Shaping a minibinder against a bacterial LysR family regulator

The starting design is an 87-residue minibinder that lays two helices against a mostly helical surface of a bacterial LysR family transcriptional regulator. All structures and outcomes here are computed predictions, with no measured affinities behind them.

Target sequence: MDNGDGHWENGVADLTDLNAFLQVARSQGFRQAARESGISSSALSDAVKRLEDQLGVRLFNRTTRSVLMTDAGRLLLERTAPAFAEVASALNEVKSSRGRTSG

Starting design: SEEEIEKLFRAFERLFKAIKEAVKEWVKKSDSKEEKKKIVRRGLKILYPFYQIVEEIAKENGVDEEDFEKFKKKFKKIEEKVKALAN

Co-folded model of the target and the binder:
Amino acid sequence: MDNGDGHWENGVADLTDLNAFLQVARSQGFRQAARESGISSSALSDAVKRLEDQLGVRLFNRTTRSVLMTDAGRLLLERTAPAFAEVASALNEVKSSRGRTSG
Amino acid sequence: SEEEIEKLFRAFERLFKAIKEAVKEWVKKSDSKEEKKKIVRRGLKILYPFYQIVEEIAKENGVDEEDFEKFKKKFKKIEEKVKALAN
Repeated sequence: MDNGDGHWENGVADLTDLNAFLQVARSQGFRQAARESGISSSALSDAVKRLEDQLGVRLFNRTTRSVLMTDAGRLLLERTAPAFAEVASALNEVKSSRGRTSG
Repeated sequence: SEEEIEKLFRAFERLFKAIKEAVKEWVKKSDSKEEKKKIVRRGLKILYPFYQIVEEIAKENGVDEEDFEKFKKKFKKIEEKVKALAN
């Protein structure tokens, strides 16, 4: 994993952080998002925190097990959710076109 | 296929525009030029990895340099609009 075989993996990790945010926002919580995605709650939390650090804005308030989206988070959700769905669909189509062997 | 790559370019272009609009709204809520610069810089840091994903996929799929330049120009326009938000 550390031999750098996947610059795709690095780029996918950045896309994964936005995806994690959108999954948590859609599910209205890290626990529910984890159940729906199969990604652990801690991994989702780490991904969202990385995104928050990169953007310099807090997207959620996580004071108790409740997850409340900030105004910044709501704006990001509203602006990016439809576009990200198109990206995910387009990436899947490209992977299918290249081959079905775990493309 | 060429159709699938074109759909990918359009989808990512829409994502870049969406991120730009979010950054624009966050900048509007800031009160200082230094805070606006920080918001813009951080927004650009999110855009570049996404652009690099498309660049890598285009290379791996043998996309013609001319077709990729069209996508690159669209990204550069969005990048410049984000940079201008700090003014």

Along the binder's first helix, Leu8, Phe12 and Leu15 meet a nonpolar strip that includes target Ala83, Val87, Ala90 and Leu91. Binder Lys7 and Arg14 form salt bridges with target Glu93 and Glu86, while binder Trp26 rests against target Leu55, Val57, Ala72 and Leu76. On the second helix, binder Arg42 and Ile46 lie by target Gln54 and Leu55, and binder Phe50 and Ile53 meet target Leu15. Every edit is made in the binder, and each variant is compared with the working design, the best one so far.

What happens when Ile5Trp, Trp26Leu and Glu56Ser are made together?

Result: The variant ranks far worse. It cannot be placed reliably on the target, so its new contacts are unknown. Leucine may fill less of the nonpolar patch that Trp26 covers, but the changes beside target Val94 (position 5) and His7 (position 56) could also contribute.

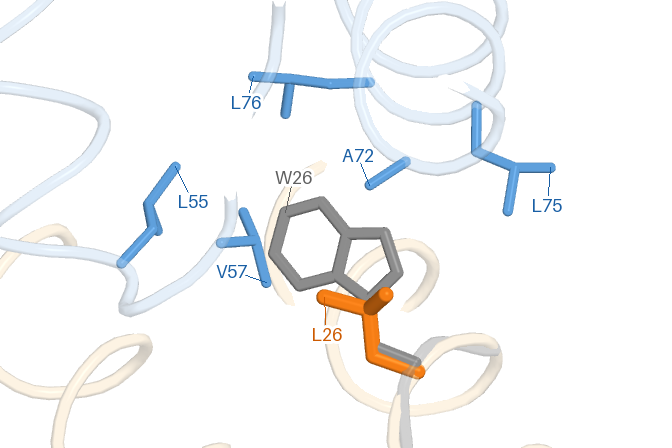
Trp26Leu laid onto the earlier pose near target Leu55, Val57, Ala72 and Leu76, with the old side chain gray, the new one orange and target residues blue. Each close-up shows one of several predicted models, with close polar atoms joined by dashes; the description keeps to bonds found in a majority of the models.

How does the combination of Glu4Gly, Leu15Ile and Glu56Gln fare?

Result: It scores far below the working design, with no dependable binding geometry. Glycine removes the side chain that meets target Glu93 and Ser97, and tends to loosen helices. Isoleucine branches closer to the backbone than leucine and may fit less well against target Thr80, Ala83 and Val87. Neither explanation is tested alone.

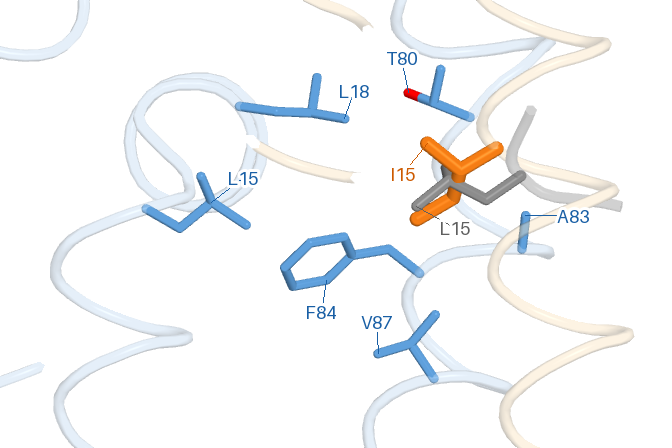
Leu15Ile near target Thr80, Ala83 and Val87.

What does Ile5Tyr do by itself?

Result: Predicted affinity decreases. Tyrosine touches target Val94, just as isoleucine does, so the contacts do not explain the loss. The larger ring finds no additional partner.

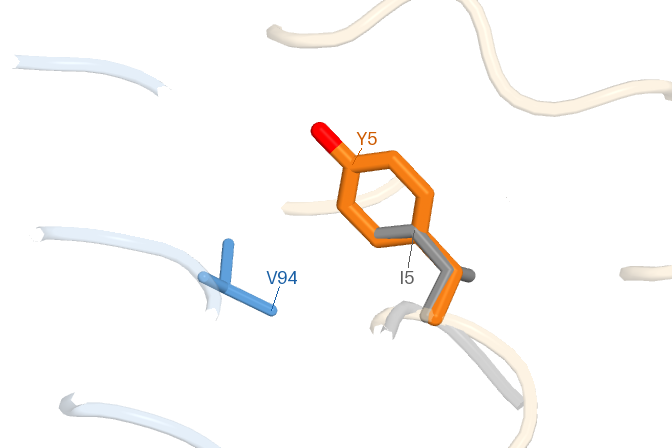
Ile5Tyr beside target Val94.

What follows from Leu8Lys, Glu25Gln and Pro49His?

Result: Together they are expected to reduce affinity sharply, and the binder's placement becomes uncertain. Leu8 sits against target Ala90, Leu91 and Val94, where a charged lysine would plausibly be costly to bury. The other edits, facing target Leu75 and Asp14, may share the blame.

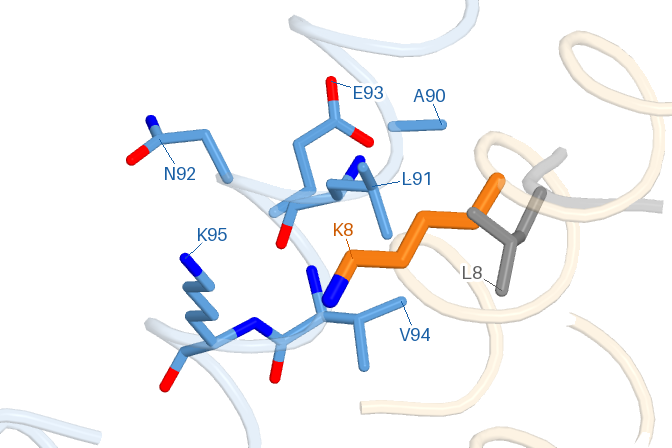
Leu8Lys laid onto the earlier pose near target Ala90, Leu91 and Val94.

How does the design respond to Lys7Ala?

Result: This single edit is predicted to be very harmful. The salt bridge to target Glu93 disappears, and alanine only grazes target Ala90. Binder Glu4 now sits close to Glu93, like charge against like, which suggests that the lysine both attracts the target and offsets a repulsion. Farther away, binder Glu21 and Glu60 lose their contacts with target Arg79 and Arg98.

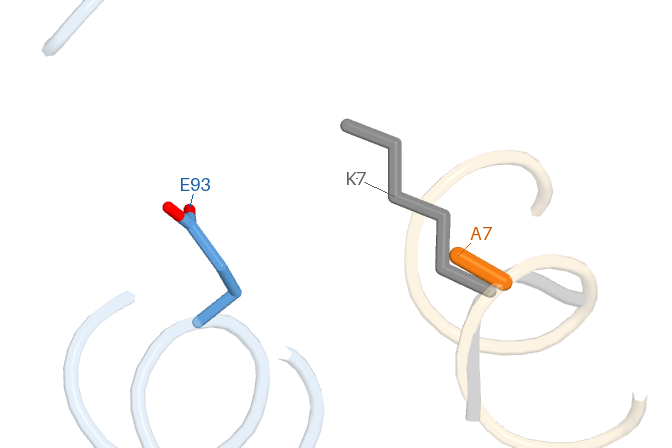
Lys7Ala beside target Glu93.

What is the effect of Ala22Val?

Result: The variant ranks better and becomes the working design. Alanine hardly reaches target Leu76 and Arg79, whereas valine nestles against both and against Leu75, probably filling spare room with nonpolar surface. Binder Lys7 also gains a hydrogen bond to target Ser89, although binder Glu21 slips away from target Arg79 and binder Trp26 from target Leu76.

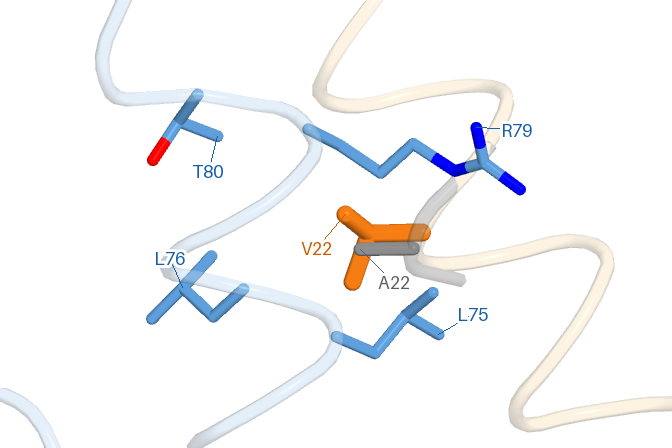
Ala22Val among target Leu75, Leu76 and Arg79.

With Val22 in place, how does Arg42Trp compare?

Result: It scores below the working design. Arginine lies against target Leu55 and Gly56, while tryptophan reaches Leu51, Gln54, Leu55 and Leu76. The ring may be crowding its neighbors: binder Trp26 trades target Val57 for Leu76, and binder Ile46 loses target Gln54. Touching more of the target does not guarantee a better prediction.

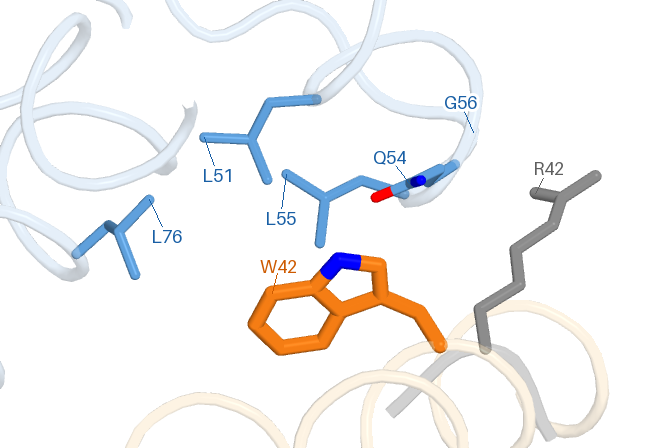
Arg42Trp near target Leu51, Gln54, Leu55 and Leu76.

Does Ile46Val make a difference?

Result: Predicted affinity is about the same, and the edit is not kept. The shorter valine still meets target Gln54 and Leu55, and a hydrogen bond involving backbone appears between binder Lys45 and target Gln54. Isoleucine's extra carbon seems to add little.

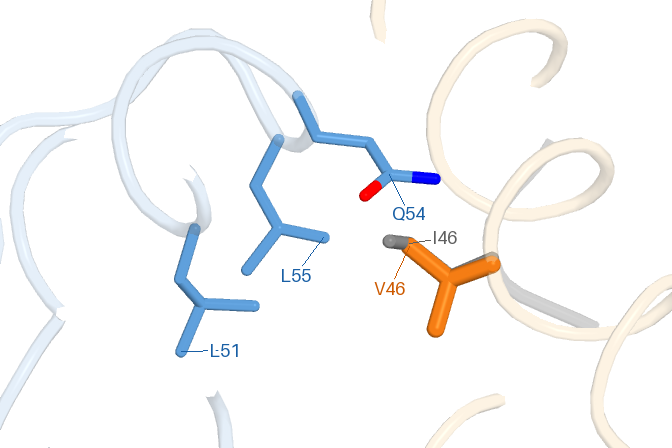
Ile46Val beside target Gln54 and Leu55.

What happens with Arg42Gly?

Result: The edit is predicted to be harmless, though it earns no place in the working design. Glycine only brushes target Gln54 and Leu55. Binder Trp26 gains contact with target Leu59 and Leu76 and a hydrogen bond to the backbone of Ala72, while some contacts earlier in the first helix fade. Arginine appears dispensable, perhaps because its neighbor compensates.

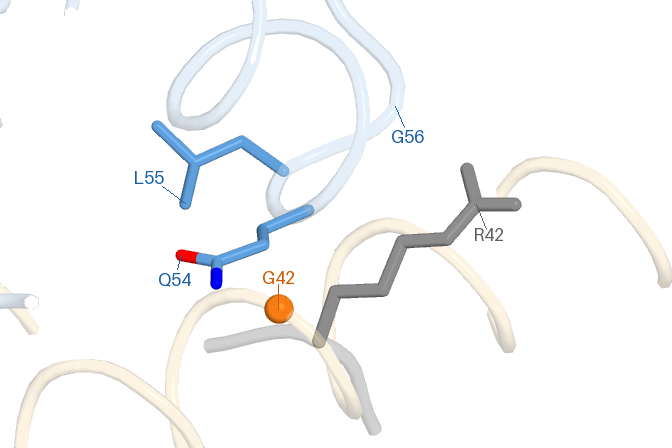
Arg42Gly near target Gln54, Leu55 and Gly56.

How does Glu4Gln fare alone?

Result: It ranks level with the working design. Glutamine keeps the contact with target Glu93 and the hydrogen bond to target Ser97. With Lys7 present, removing this negative charge apparently offers little.

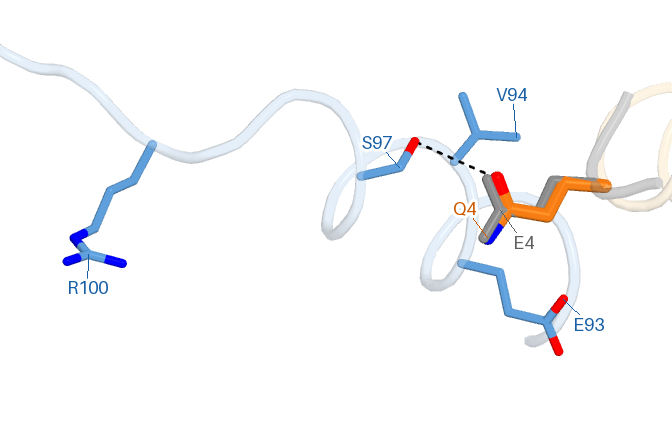
Glu4Gln near target Glu93 and Ser97.

And if Glu4Gln comes with Leu8Val and Glu21Asp?

Result: Again, predicted affinity hardly moves. Gln4 behaves as before. Val8 holds on to target Ala90 but no longer reaches Leu91, while Asp21 forms a salt bridge with target Arg79, which the glutamate scarcely touches. A loss and a gain may cancel, or both may be small.

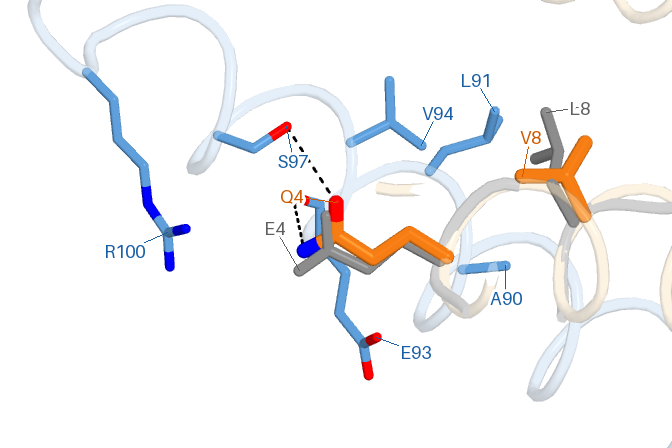
Glu4Gln and Leu8Val near target Ala90, Leu91, Glu93 and Ser97.

What does Glu56Gln do on its own?

Result: It is predicted to be harmless. Glutamate rests against target His7 and Trp8, whereas glutamine only skims Trp8, and binder Glu60 loses its hydrogen bond to that tryptophan. These edge contacts seem to matter little, which points toward Glu4Gly or Leu15Ile as the trouble in the earlier combination, although that one lacked Val22.

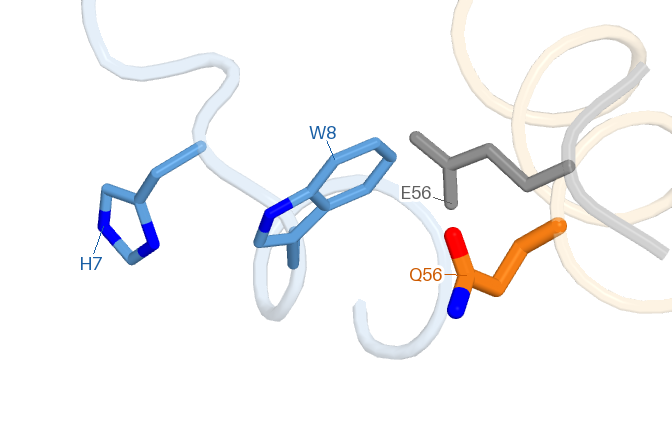
Glu56Gln beside target His7 and Trp8.

How does Phe50Leu compare?

Result: The ranking is essentially unchanged, so Phe50 stays. Leucine gives up target Asp14 but keeps target Leu15. A nonpolar side chain against that leucine seems sufficient, with or without an aromatic ring.

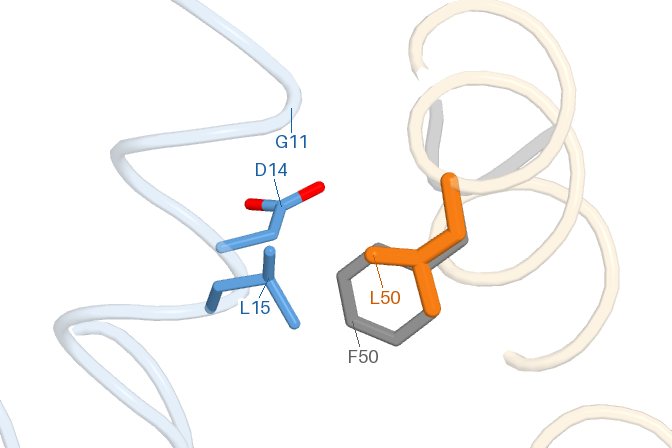
Phe50Leu near target Asp14 and Leu15.

What comes of Ala18Tyr, Arg42Ile and Ile53Arg?

Result: Predicted affinity decreases steeply, and no trustworthy arrangement of the complex emerges. Tyrosine needs far more room than alanine beside target Arg79 and Thr80, and arginine brings charge to where Ile53 meets target Trp8, Gly11 and Leu15. Either could be disruptive, and a role for Ile42 cannot be excluded.

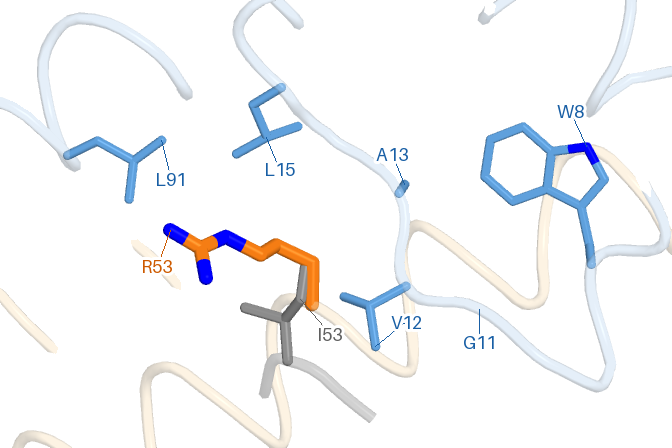
Ile53Arg near target Trp8, Gly11 and Leu15.

What does the exchange Arg14Tyr bring?

Result: The variant scores about even with the working design. The salt bridge to target Glu86 goes, but the ring lies against target Pro82, Ala83 and Glu86. This broader contact may replace what the charge pair provides, an option alanine does not offer at position 7.

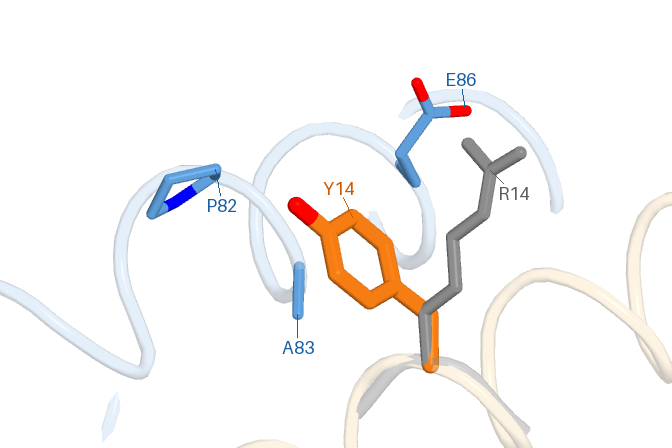
Arg14Tyr beside target Pro82, Ala83 and Glu86.

What about Arg42Glu?

Result: It ranks far worse. Glutamate touches target Gln54 and Leu55 in place of Leu55 and Gly56, while binder Ile46 loses target Gln54 and contacts shift along the first helix. Since glycine is tolerated, losing arginine is unlikely to be the cause. A negative charge may be unwelcome here, although the contacts show no direct repulsion.

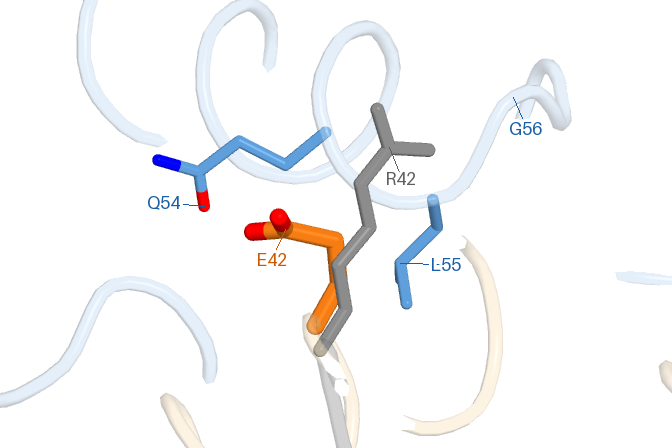
Arg42Glu near target Gln54, Leu55 and Gly56.

How do Leu8Tyr, Ala11Leu and Ile53Phe fare together?

Result: They are expected to reduce affinity greatly, leaving the binding geometry unresolved. Each enlarges a side chain already against the target: position 8 at Ala90 and Leu91, position 11 at Glu86 and Val87, and position 53 at Trp8, Gly11 and Leu15. Overcrowding is plausible, but cannot be pinned on any one edit.

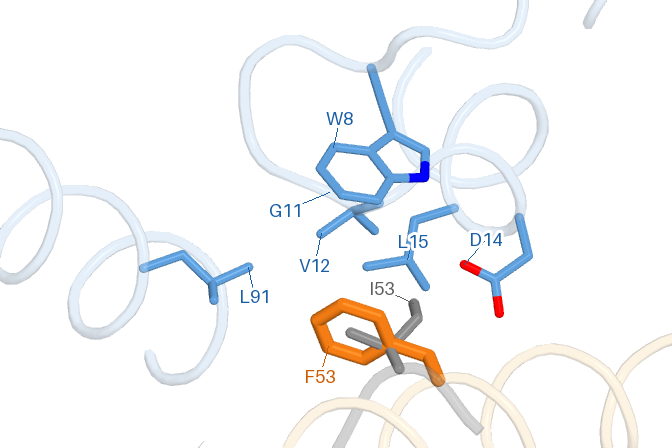
Ile53Phe near target Trp8, Gly11 and Leu15.

Does Glu60Asn change the picture?

Result: Predicted affinity holds steady, and the edit is left behind. Position 60 loses its hydrogen bonds with target Trp8 and Arg98, and asparagine finds no lasting partner. These peripheral bonds probably contribute little, as water can readily replace exposed polar contacts.

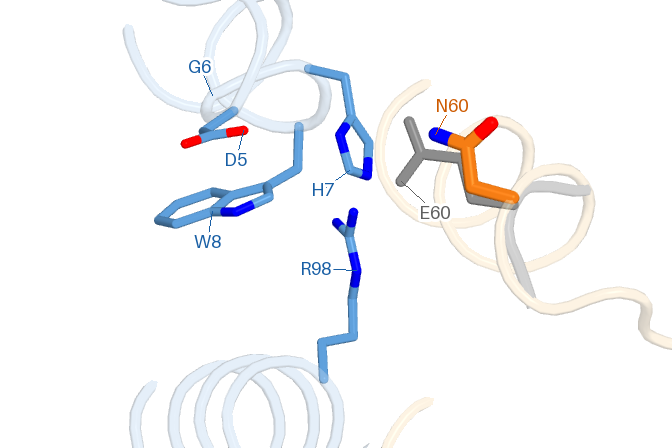
Glu60Asn near target Trp8 and Arg98.

What happens with Ser1Asn, Arg42Asn and Ile46Trp?

Result: The variant scores above the working design and replaces it. Trp46 keeps isoleucine's contacts with target Gln54 and Leu55 and extends to Asp14, Leu18, Leu51 and Leu76. Asn42 touches target Gln54 and Leu55 and hydrogen bonds to the Leu55 backbone, while binder Trp26 gains a hydrogen bond to the backbone of target Ala72. Asn1 has no stable partner, where serine only grazed target Ser97. The leucine-rich patch may be better filled from position 46 than from 42, but none of these edits is tested alone.

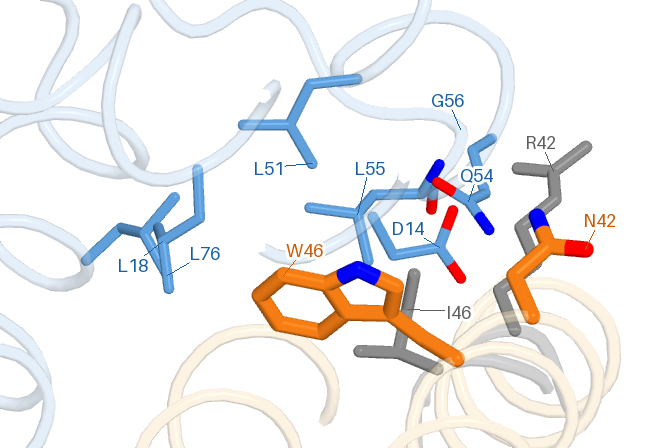
Ile46Trp and Arg42Asn near target Asp14, Leu18, Leu51, Gln54, Leu55 and Leu76.

This variant is the overall best. It carries Ser1Asn, Ala22Val, Arg42Asn and Ile46Trp, ranks far better than the starting design, and has a confidently predicted interface.

Final design: NEEEIEKLFRAFERLFKAIKEVVKEWVKKSDSKEEKKKIVRNGLKWLYPFYQIVEEIAKENGVDEEDFEKFKKKFKKIEEKVKALAN

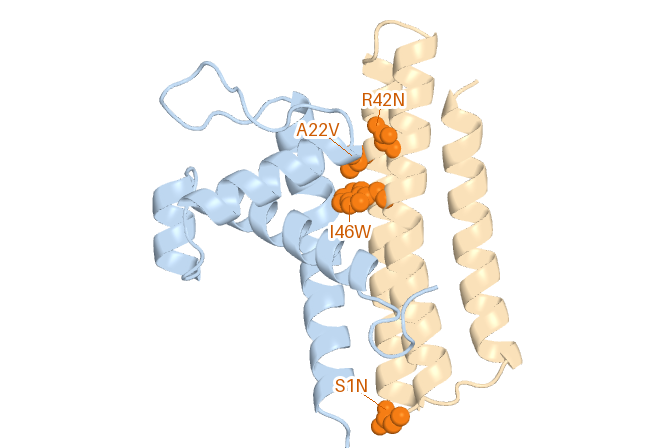
The final complex, with the target pale blue, the binder pale orange and side chains that differ from the start as orange spheres.

For this target, the predictions favor close nonpolar packing backed by a well-placed positive charge. Binder Lys7 should stay opposite target Glu93. Valine suits position 22, against target Leu75, Leu76 and Arg79. Tryptophan at 46, paired with a small polar asparagine at 42, covers the patch around target Leu18, Leu51 and Leu55, with binder Trp26 alongside. Binder Leu8, Ala11, Phe12, Leu15 and Ala18 follow the target helix from Arg79 to Leu91, and binder Phe50 and Ile53 cover target Leu15. These positions are best kept nonpolar and near their present size, though most evidence comes from combined edits and Phe12 is never varied.

The predictions leave room for glutamine at binder positions 4 and 56, tyrosine at 14, leucine at 50 and asparagine at 60. They disfavor alanine at 7, tyrosine at 5, and tryptophan or glutamate at 42. Less certainly, they also argue against charge at 8 or 53 and extra bulk at 8, 11, 18 or 53.